Mutating a minibinder against a Bacteroides DUF3783 protein

The target was a DUF3783 domain-containing protein from unclassified Bacteroides.

Target sequence: MEEVLLYNLDNEKGNRIKQLCALMKIRFKSVSRVDYLEPIGAIAGIKGVERKNIPFEGQAFTDEMIVFKNFSDKVLEDFLRRYRQSGIEKVALKAGLTPYNIVWNSFQLRDELMREHEEMSKLEK

Starting binder sequence: QEVEELIKDLEDLLKELKEFFPDLPERYREEFEKFIEQAKEFIKKLKKKKKPSKEEIEEARELRKKLIFVLDFLKDKYEEEKKRKRKKR

Predicted starting complex, target first:
């Protein structure tokens, strides 16, 4: 039932992430750019969240992003721990689905996560 | 009952963050002290209420996920700092 939505990870890093998911019996789904205007809950198959059927065409963000569907806190903590220990390069933008963000499209979520990431990363400079 | 479990989860996560906190580089402490105090205040308010609103319960769930991701970020920075110290030796 756990599933991750993978953005801009159709590469070797993404393959390693998928292998970790398979080990932990977590499903995965690569999100196509065409779907970036759809509510993320609809992309994730959340009951009651309908697709708008607005295909996106144009330049999209290239940031890597992982969205966690249906993760208990324990499974999320375990996944993040194993990810850190695996040597797989970090993906900075990570979020769990919430009742608030499932109606956002992928651009809205990416922008919010980028803002939060920049806040936390100020301390590195 | 579900609210009680949520509050317990929040308190456990905050406790873990506070136990980990002294091992972090000093530059992270000021920013995350404010976050920790805000989280503590929210939990305190939530515990005083017999029936938190639906909005407050969802805010608590969002805080729980945020705490998990903040811990992940800080653990990553802690491991980076440990590696830098080993290289200097």
């Amino acid at each position: 039932m756990e599933e991750v939505l993978l953005y801009n990870l159709d590469n070797e890093k993404g393959n390693r992430i998928k292998q970790l998911c398979a080990l932990m019996k977590i499903r995965f789904k690569s999100v196509s750019r065409v779907d970036y205007l759809e509510p993320i809950g609809a992309i994730a198959g959340i009951k009651g969240v309908e697709r708008k059927n607005i295909p996106f065409e144009g330049q999209a963000f290239t940031d890597e992003m992982i969205v966690f569907k249906n993760f208990s806190d324990k499974v999320l903590e375990d996944f993040l721990r194993r990810y850190r220990q695996s040597g797989i390069e970090k993906v900075a933008l990570k979020a769990g689905l919430t009742p608030y963000n499932i109606v956002w499209n992928s651009f809205q979520l990416r922008d919010e996560l980028m803002r939060e990431h920049e806040e936390m990363s100020k301390l590195e400079k | 009952q579900e609210v009680e479990e949520l509050i317990k989860d929040l308190e456990d996560l905050l406790k873990e963050l506070k136990e980990f906190f002294p091992d972090l580089p000093e530059r992270y402490r000021e920013e995350f002290e404010k976050f920790i105090e805000q989280a503590k205040e929210f939990i305190k308010k939530l515990k005083k209420k017999k029936k938190p609103s639906k909005e407050e319960i969802e805010e608590a769930r969002e805080l729980r996920k945020k705490l998990i991701f903040v811990l992940d970020f800080l653990k990553d920075k802690y491991e980076e700092e440990k590696k830098r110290k080993r290289k200097k030796r």

None of these binders was made or assayed, and every structure and binding outcome is a computed prediction.

The first variant combined R64A and K77N, which seemed unfavorable to predicted binding against the starting design, the initial running best. On the binder's third helix, Arg64 had formed a salt bridge with target Asp73, and Lys77 with target Glu124. Neutral alanine and asparagine cannot supply those charge pairs, a plausible cost, though the variant could not be placed reliably on the target. Both mutations were dropped.

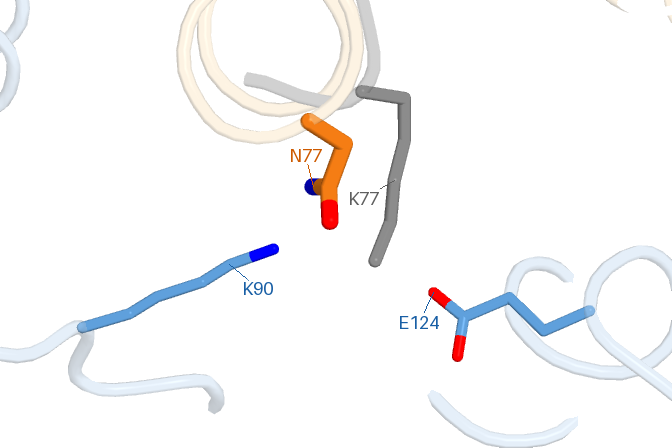
K77N near target Lys90 and Glu124, overlaid on the earlier pose, with the old side chain gray, the new one orange and target residues blue. Throughout, dashed lines are the polar contacts of just the one model drawn; the text goes by what most predictions agree on, which may be fewer bonds.

Carrying R27E and K75Q, the binder was predicted to be weaker than the running best. Binder Arg27, on the second helix, had hydrogen-bonded to the backbone of target Leu123, which glutamate cannot do as a donor. Glutamine at 75 removed a positive charge beside target Arg84, in principle a relief. With no dependable pose, their effects remained unclear, and neither was kept.

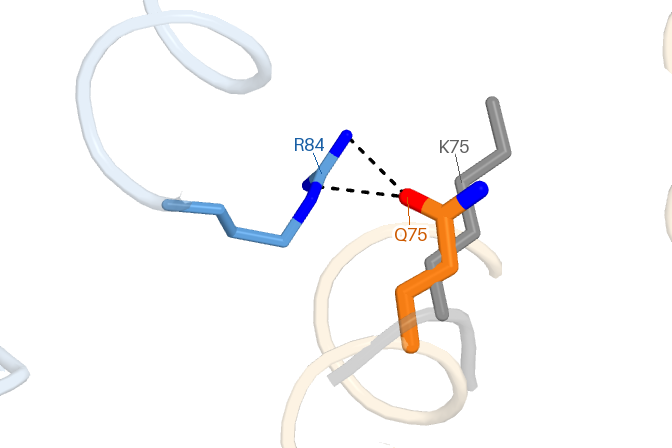
K75Q beside target Arg84.

For I68W with D72I, the forecast was probably looser binding than the running best. Binder Ile68 had rested against target Asp73, Leu76 and Glu77, while binder Asp72 touched Leu80 and paired with Arg84. Tryptophan may have been too bulky, and isoleucine gave up the charge, but the binding arrangement was uncertain. The pair was discarded.

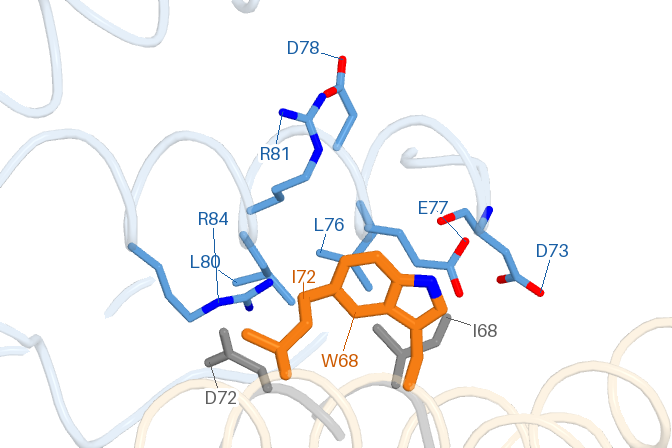
I68W and D72I overlaid on the earlier pose, near target Asp73, Leu76, Glu77, Leu80 and Arg84.

The binder with E58N and F69Q was expected to bind less avidly than the running best. Binder Glu58 had lain against the target loop at Pro99 and Tyr100. Binder Phe69 had nestled among target Phe68, Leu76, Leu80, Lys94 and Ala95, a largely hydrophobic patch where polar glutamine would presumably fit poorly. No trustworthy pose emerged, and neither mutation was retained.

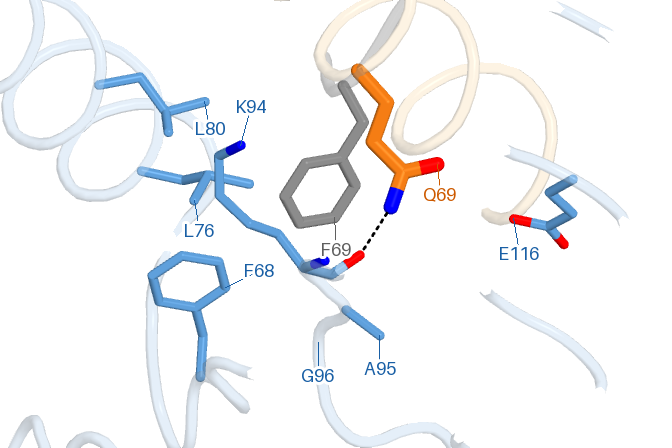
F69Q among target Phe68, Leu76, Leu80, Lys94 and Ala95.

With D72L and F73M, predicted binding weakened. Leucine could not preserve binder Asp72's salt bridge to target Arg84, and flexible methionine replaced the ring that had leaned on target Met120. Either might have mattered, but the new contacts could not be established, and the starting design stayed.

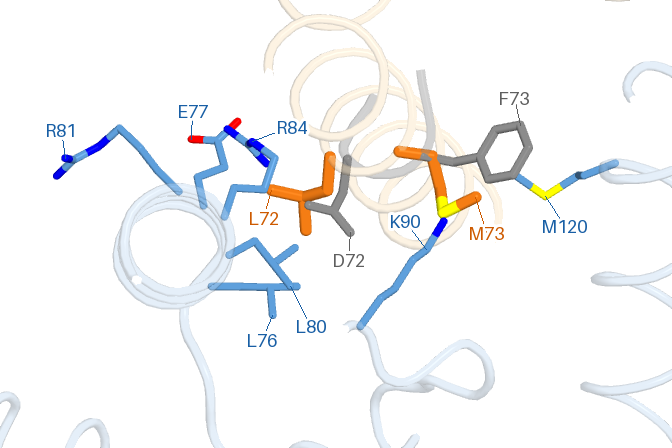
D72L and F73M overlaid on the earlier pose, near target Leu80, Arg84 and Met120.

Placed in the running best, R64Y and F73I appeared unfavorable to modelled binding. Tyrosine removed the positive charge facing target Asp73, while isoleucine offered target Met120 a shorter, branched surface than phenylalanine had. These were only possible explanations, since the pose was again unresolved. Both were left behind.

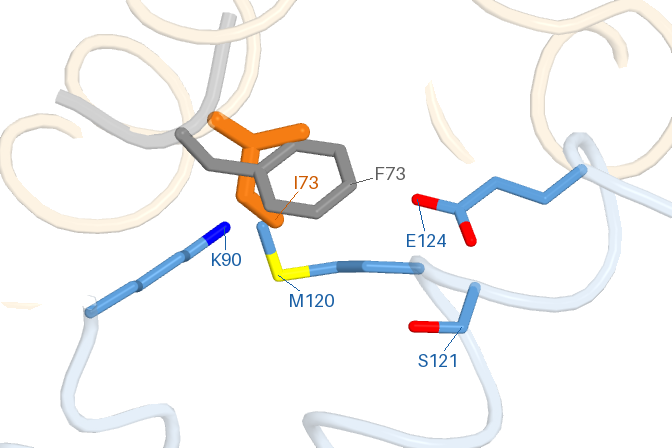
F73I overlaid on the earlier pose, near target Met120 and Glu124.

Carrying E31V and F73Y, the binder was predicted to be stronger than the running best. Binder Tyr73 kept the aromatic contact with target Met120 and added a hydrogen bond to Glu124, suggesting that a ring with a polar tip suited this spot. Val31, on the second helix, met target Leu123 as glutamate had, but with a nonpolar side chain. Binder Glu16 also no longer sat near the like-charged target Glu77. The credit could not be divided, and both mutations entered the running best.

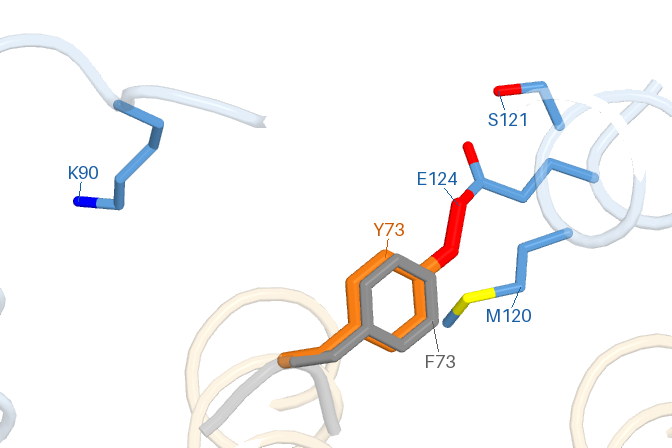
F73Y beside target Met120 and Glu124.

The prediction for E58F with Y73V was a looser complex than the running best. Binder Phe58 simply took over glutamate's contact with target Pro99. Val73, however, only grazed target Met120 and could not hydrogen-bond to Glu124, probably lacking both the reach and the hydroxyl. Elsewhere, a salt bridge formed between binder Asp72 and target Lys94, while one between binder Asp76 and target Lys90 broke. Neither mutation was kept.

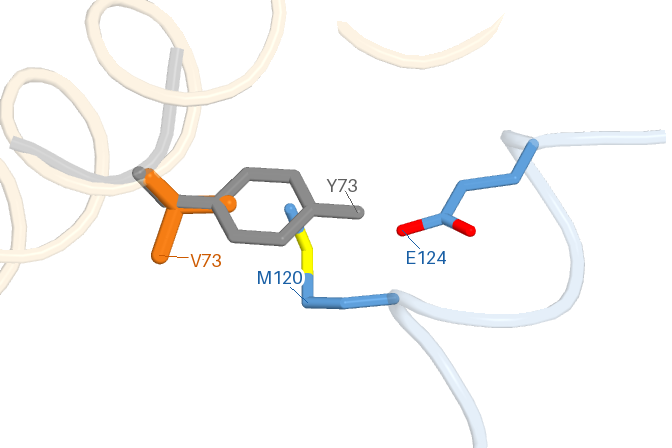
Y73V beside target Met120 and Glu124.

The binder with R27Y and E62A was expected to hold the target less avidly than the running best. Binder Tyr27 still touched target Leu123, but lost arginine's backbone hydrogen bond there and its contact with Glu124. On the third helix, Ala62 no longer reached target Thr98 consistently. Reduced contact at either site could have explained the result, and the pair was dropped.

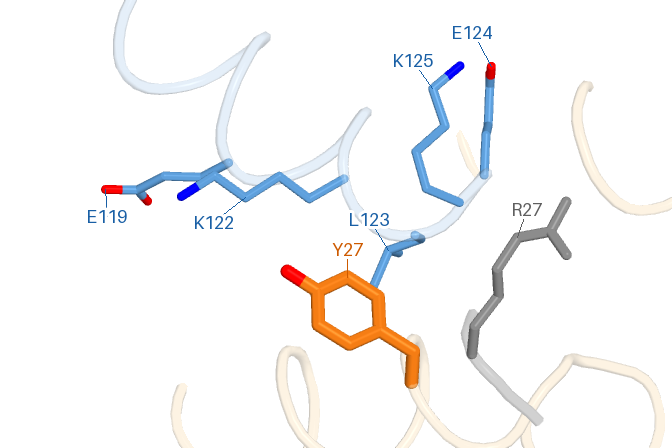
R27Y near target Leu123 and Glu124.

With R27K and F32I, computed binding declined. Binder Lys27 preserved the packing against target Leu123 and Glu124, though not the backbone hydrogen bond. Ile32 lost phenylalanine's contact with target Met120, perhaps because it was shorter. Binder Lys65 also lost a hydrogen bond to the backbone of target Phe71. The running best was unchanged.

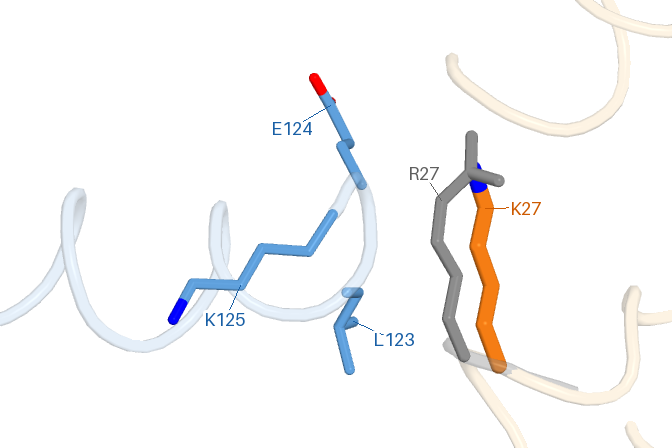
R27K near target Leu123 and Glu124.

Together, I68Y and F69R seemed strongly unfavorable to predicted binding. They replaced the binder's neighboring nonpolar residues, both of which had pressed against target Leu76. Arginine would have brought a charge into the hydrophobic patch, close to the positive target Lys94, and tyrosine would have needed more room than isoleucine. No reliable pose was available to check either idea, and both were discarded.

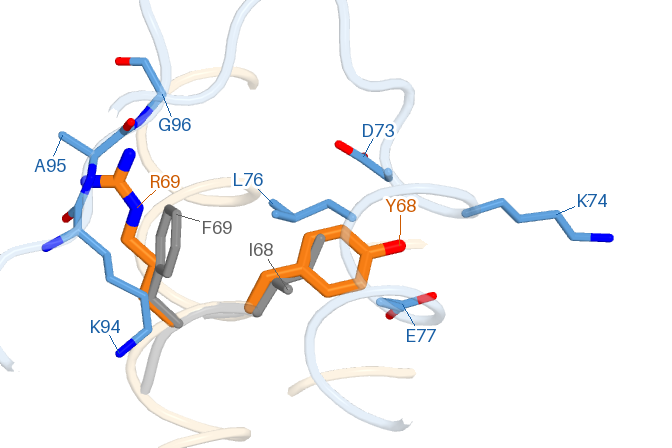
I68Y and F69R overlaid on the earlier pose, near target Asp73, Leu76, Glu77, Lys94 and Ala95.

Carrying D12R and Y28L, the binder was predicted to be far stronger than the running best. On the first helix, Asp12 had made no lasting contact, whereas the longer, positive Arg12 formed a salt bridge with target Glu77. Binder Tyr28 had lain against target Glu124, but Leu28 also engaged Met120 and Leu123, apparently fitting those nonpolar side chains better.

The surroundings shifted too. Binder Pro25 and Tyr73 gained packing against target Glu124, binder Asp72 paired with target Lys94, and binder Asp9 no longer sat close to the like-charged target Asp73. The binder gave up Arg27's backbone hydrogen bond and most of Phe32's contact with target Met120. Both mutations were carried forward, their separate contributions unknown.

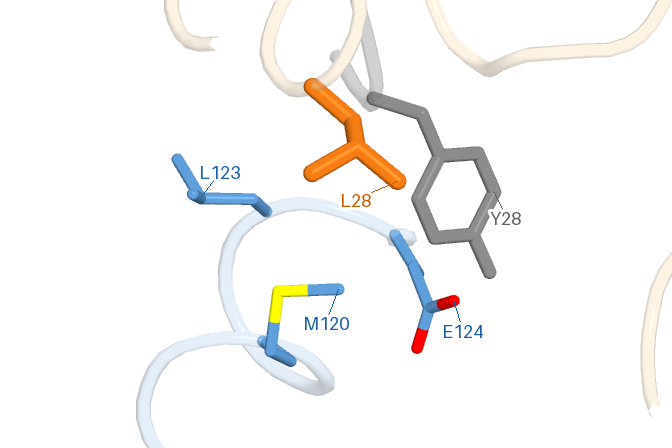
Y28L among target Met120, Leu123 and Glu124, with the old binder overlaid on the new pose.

For F32A with D72E, the model pointed to looser binding than the running best. Binder Phe32 had only brushed target Met120, yet with Ala32 present, nearby Leu28 lost its hold on target Met120 and Leu123. The ring may have been supporting its neighbor. Binder Glu72 retained the salt bridge to target Arg84 but not to Lys94, hinting that length mattered as well as charge. Although binder Arg27 gained a salt bridge to target Glu124, the variant was set aside.

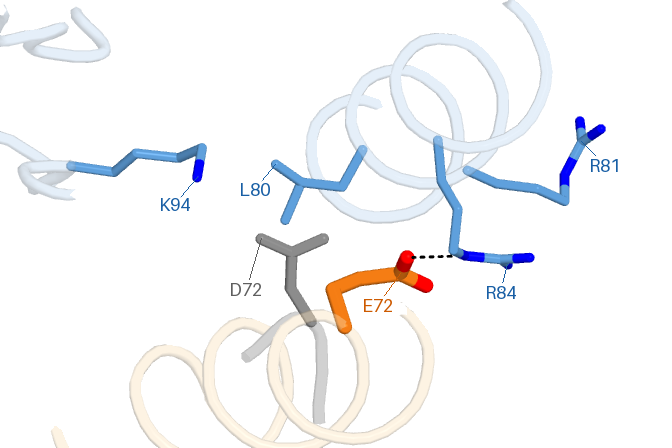
D72E near target Leu80, Arg84 and Lys94.

The binder with V31H and E62Y was expected to bind more avidly than the running best. Binder His31 touched target Leu123, as valine had. Tyr62 settled against target Thr98, which glutamate had by then only skimmed, possibly because a ring offered a broader surface. Binder Arg27 and Phe32 also regained packing against target Leu123 and Met120, respectively. Both mutations joined the running best, with neither tested alone.

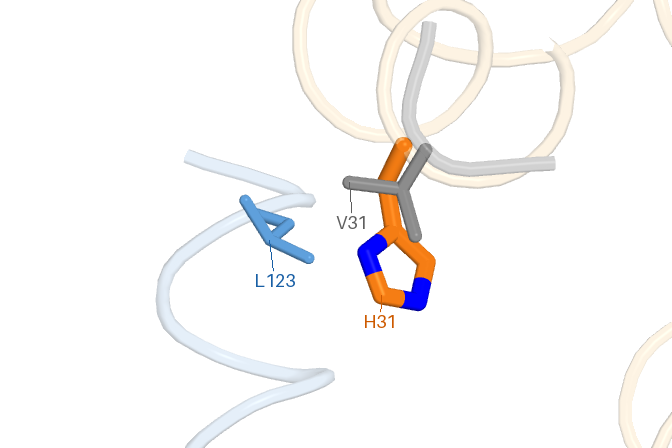
V31H beside target Leu123.

With D72N and K75E, predicted binding weakened. Binder Glu75 turned a like-charge encounter with target Arg84 into a salt bridge. Neutral Asn72, however, kept only a hydrogen bond to target Lys94 in place of aspartate's salt bridges to Arg84 and Lys94. Binder Asp76 switched from target Lys90 to Lys94, and binder Phe69 lost contact with target Leu80. The losses apparently outweighed the gains, and neither mutation was kept.

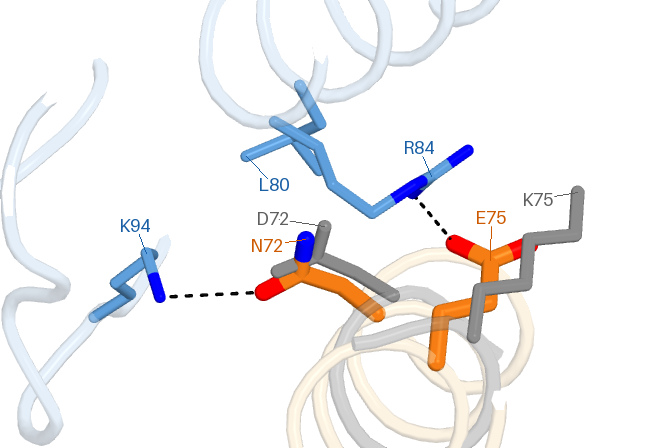
D72N and K75E near target Leu80, Arg84 and Lys94.

In the running best, K77F and E79L appeared highly unfavorable to computed binding. Binder Phe77 scarcely reached target Glu124, with which lysine had formed a salt bridge. Binder Leu28 and Tyr73 also lost their packing against that glutamate, and Tyr78 lost its hydrogen bond to it. Position 79 had no persistent target contact before or after, so the lysine's removal was the likelier cause, though it was not isolated. Both were dropped.

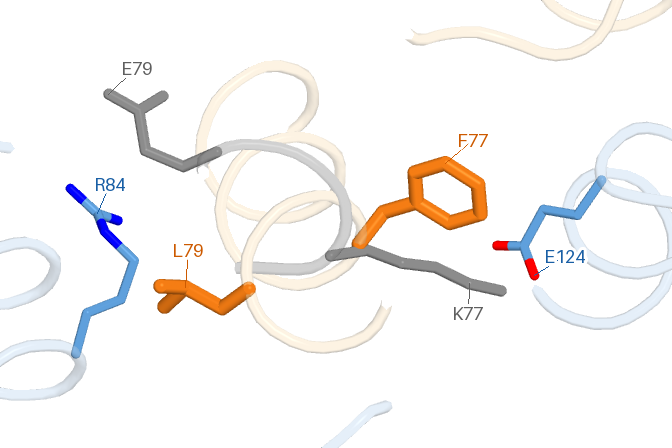
K77F and E79L with target Arg84 and Glu124.

Carrying K65L and K75E, the binder was predicted to be about as strong as the running best. Binder Lys65 had hydrogen-bonded to the backbone of target Phe71, paired with Asp73 and touched Leu76, whereas Leu65 lay against Gly96. Binder Glu75 removed the like charge beside target Arg84, this time without a salt bridge, and binder Tyr62 gained contact with target Tyr100. Gains and losses may have cancelled, and the running best stood.

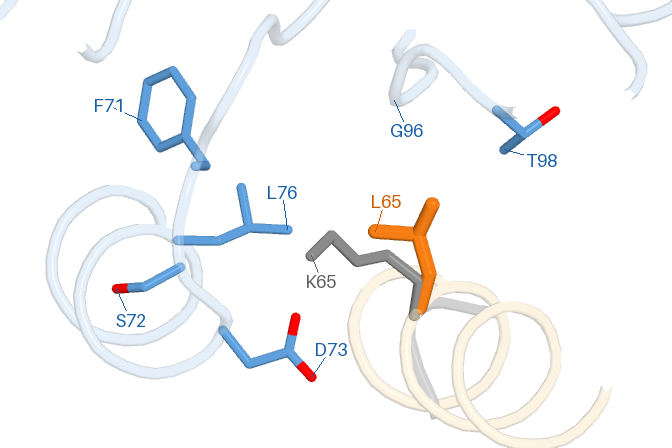
K65L near target Phe71, Asp73, Leu76 and Gly96.

For R27K with E58M, predicted binding was probably indistinguishable from the running best. Binder Lys27 touched target Leu123 just as arginine did, with no backbone hydrogen bond left to lose. Binder Met58 lay against target Pro99 and Tyr100, where glutamate had only grazed Pro99, but the added contact brought no evident benefit to the pair. Neither mutation was adopted.

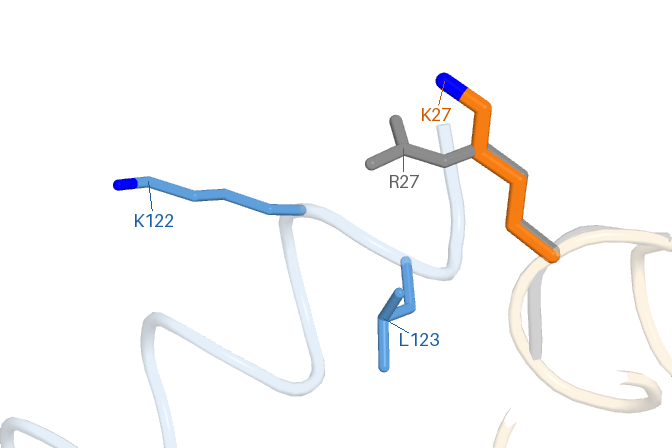
R27K near target Lys122 and Leu123.

The best design overall was the variant that introduced V31H and E62Y. It differed from the start by D12R, Y28L, E31H, E62Y and F73Y, and was predicted to bind far better, with a confidently modelled interface.

Final binder sequence: QEVEELIKDLERLLKELKEFFPDLPERLREHFEKFIEQAKEFIKKLKKKKKPSKEEIEEARYLRKKLIFVLDYLKDKYEEEKKRKRKKR

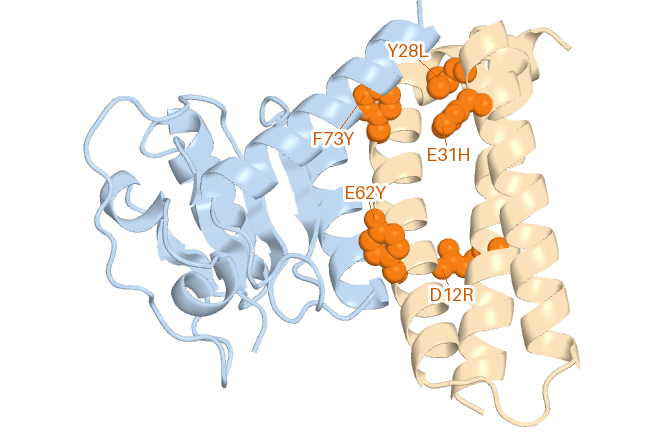
The final complex, with the target pale blue, the binder pale orange and side chains that differ from the start as orange spheres.

The predictions favored a nonpolar center on the binder's third helix, with Ile68 against target Leu76 and Phe69 in the patch around target Phe68, Leu76 and Leu80. At the target's Met120, Leu123 and Glu124, they favored leucine at binder position 28, phenylalanine at 32 and tyrosine at 73, whose ring and hydroxyl both found partners. Histidine at 31 and tyrosine at 62 were favored together, facing target Leu123 and Thr98.

Around these contacts, the predictions favored complementary charges: binder Arg12 for target Glu77, Arg64 for Asp73, Asp72 for Arg84 and Lys94, and Lys77 for Glu124. Binder positions 27, 58, 65 and 75 tolerated some changes in the later designs. Because mutations always came in pairs, each individual preference remained an inference. The changes to avoid, by these predictions, were polar or charged residues at 69, bulky rings at 68, smaller side chains at 32, nonaromatic ones at 73, replacement of Asp72, and loss of the positive charge at 64 or 77.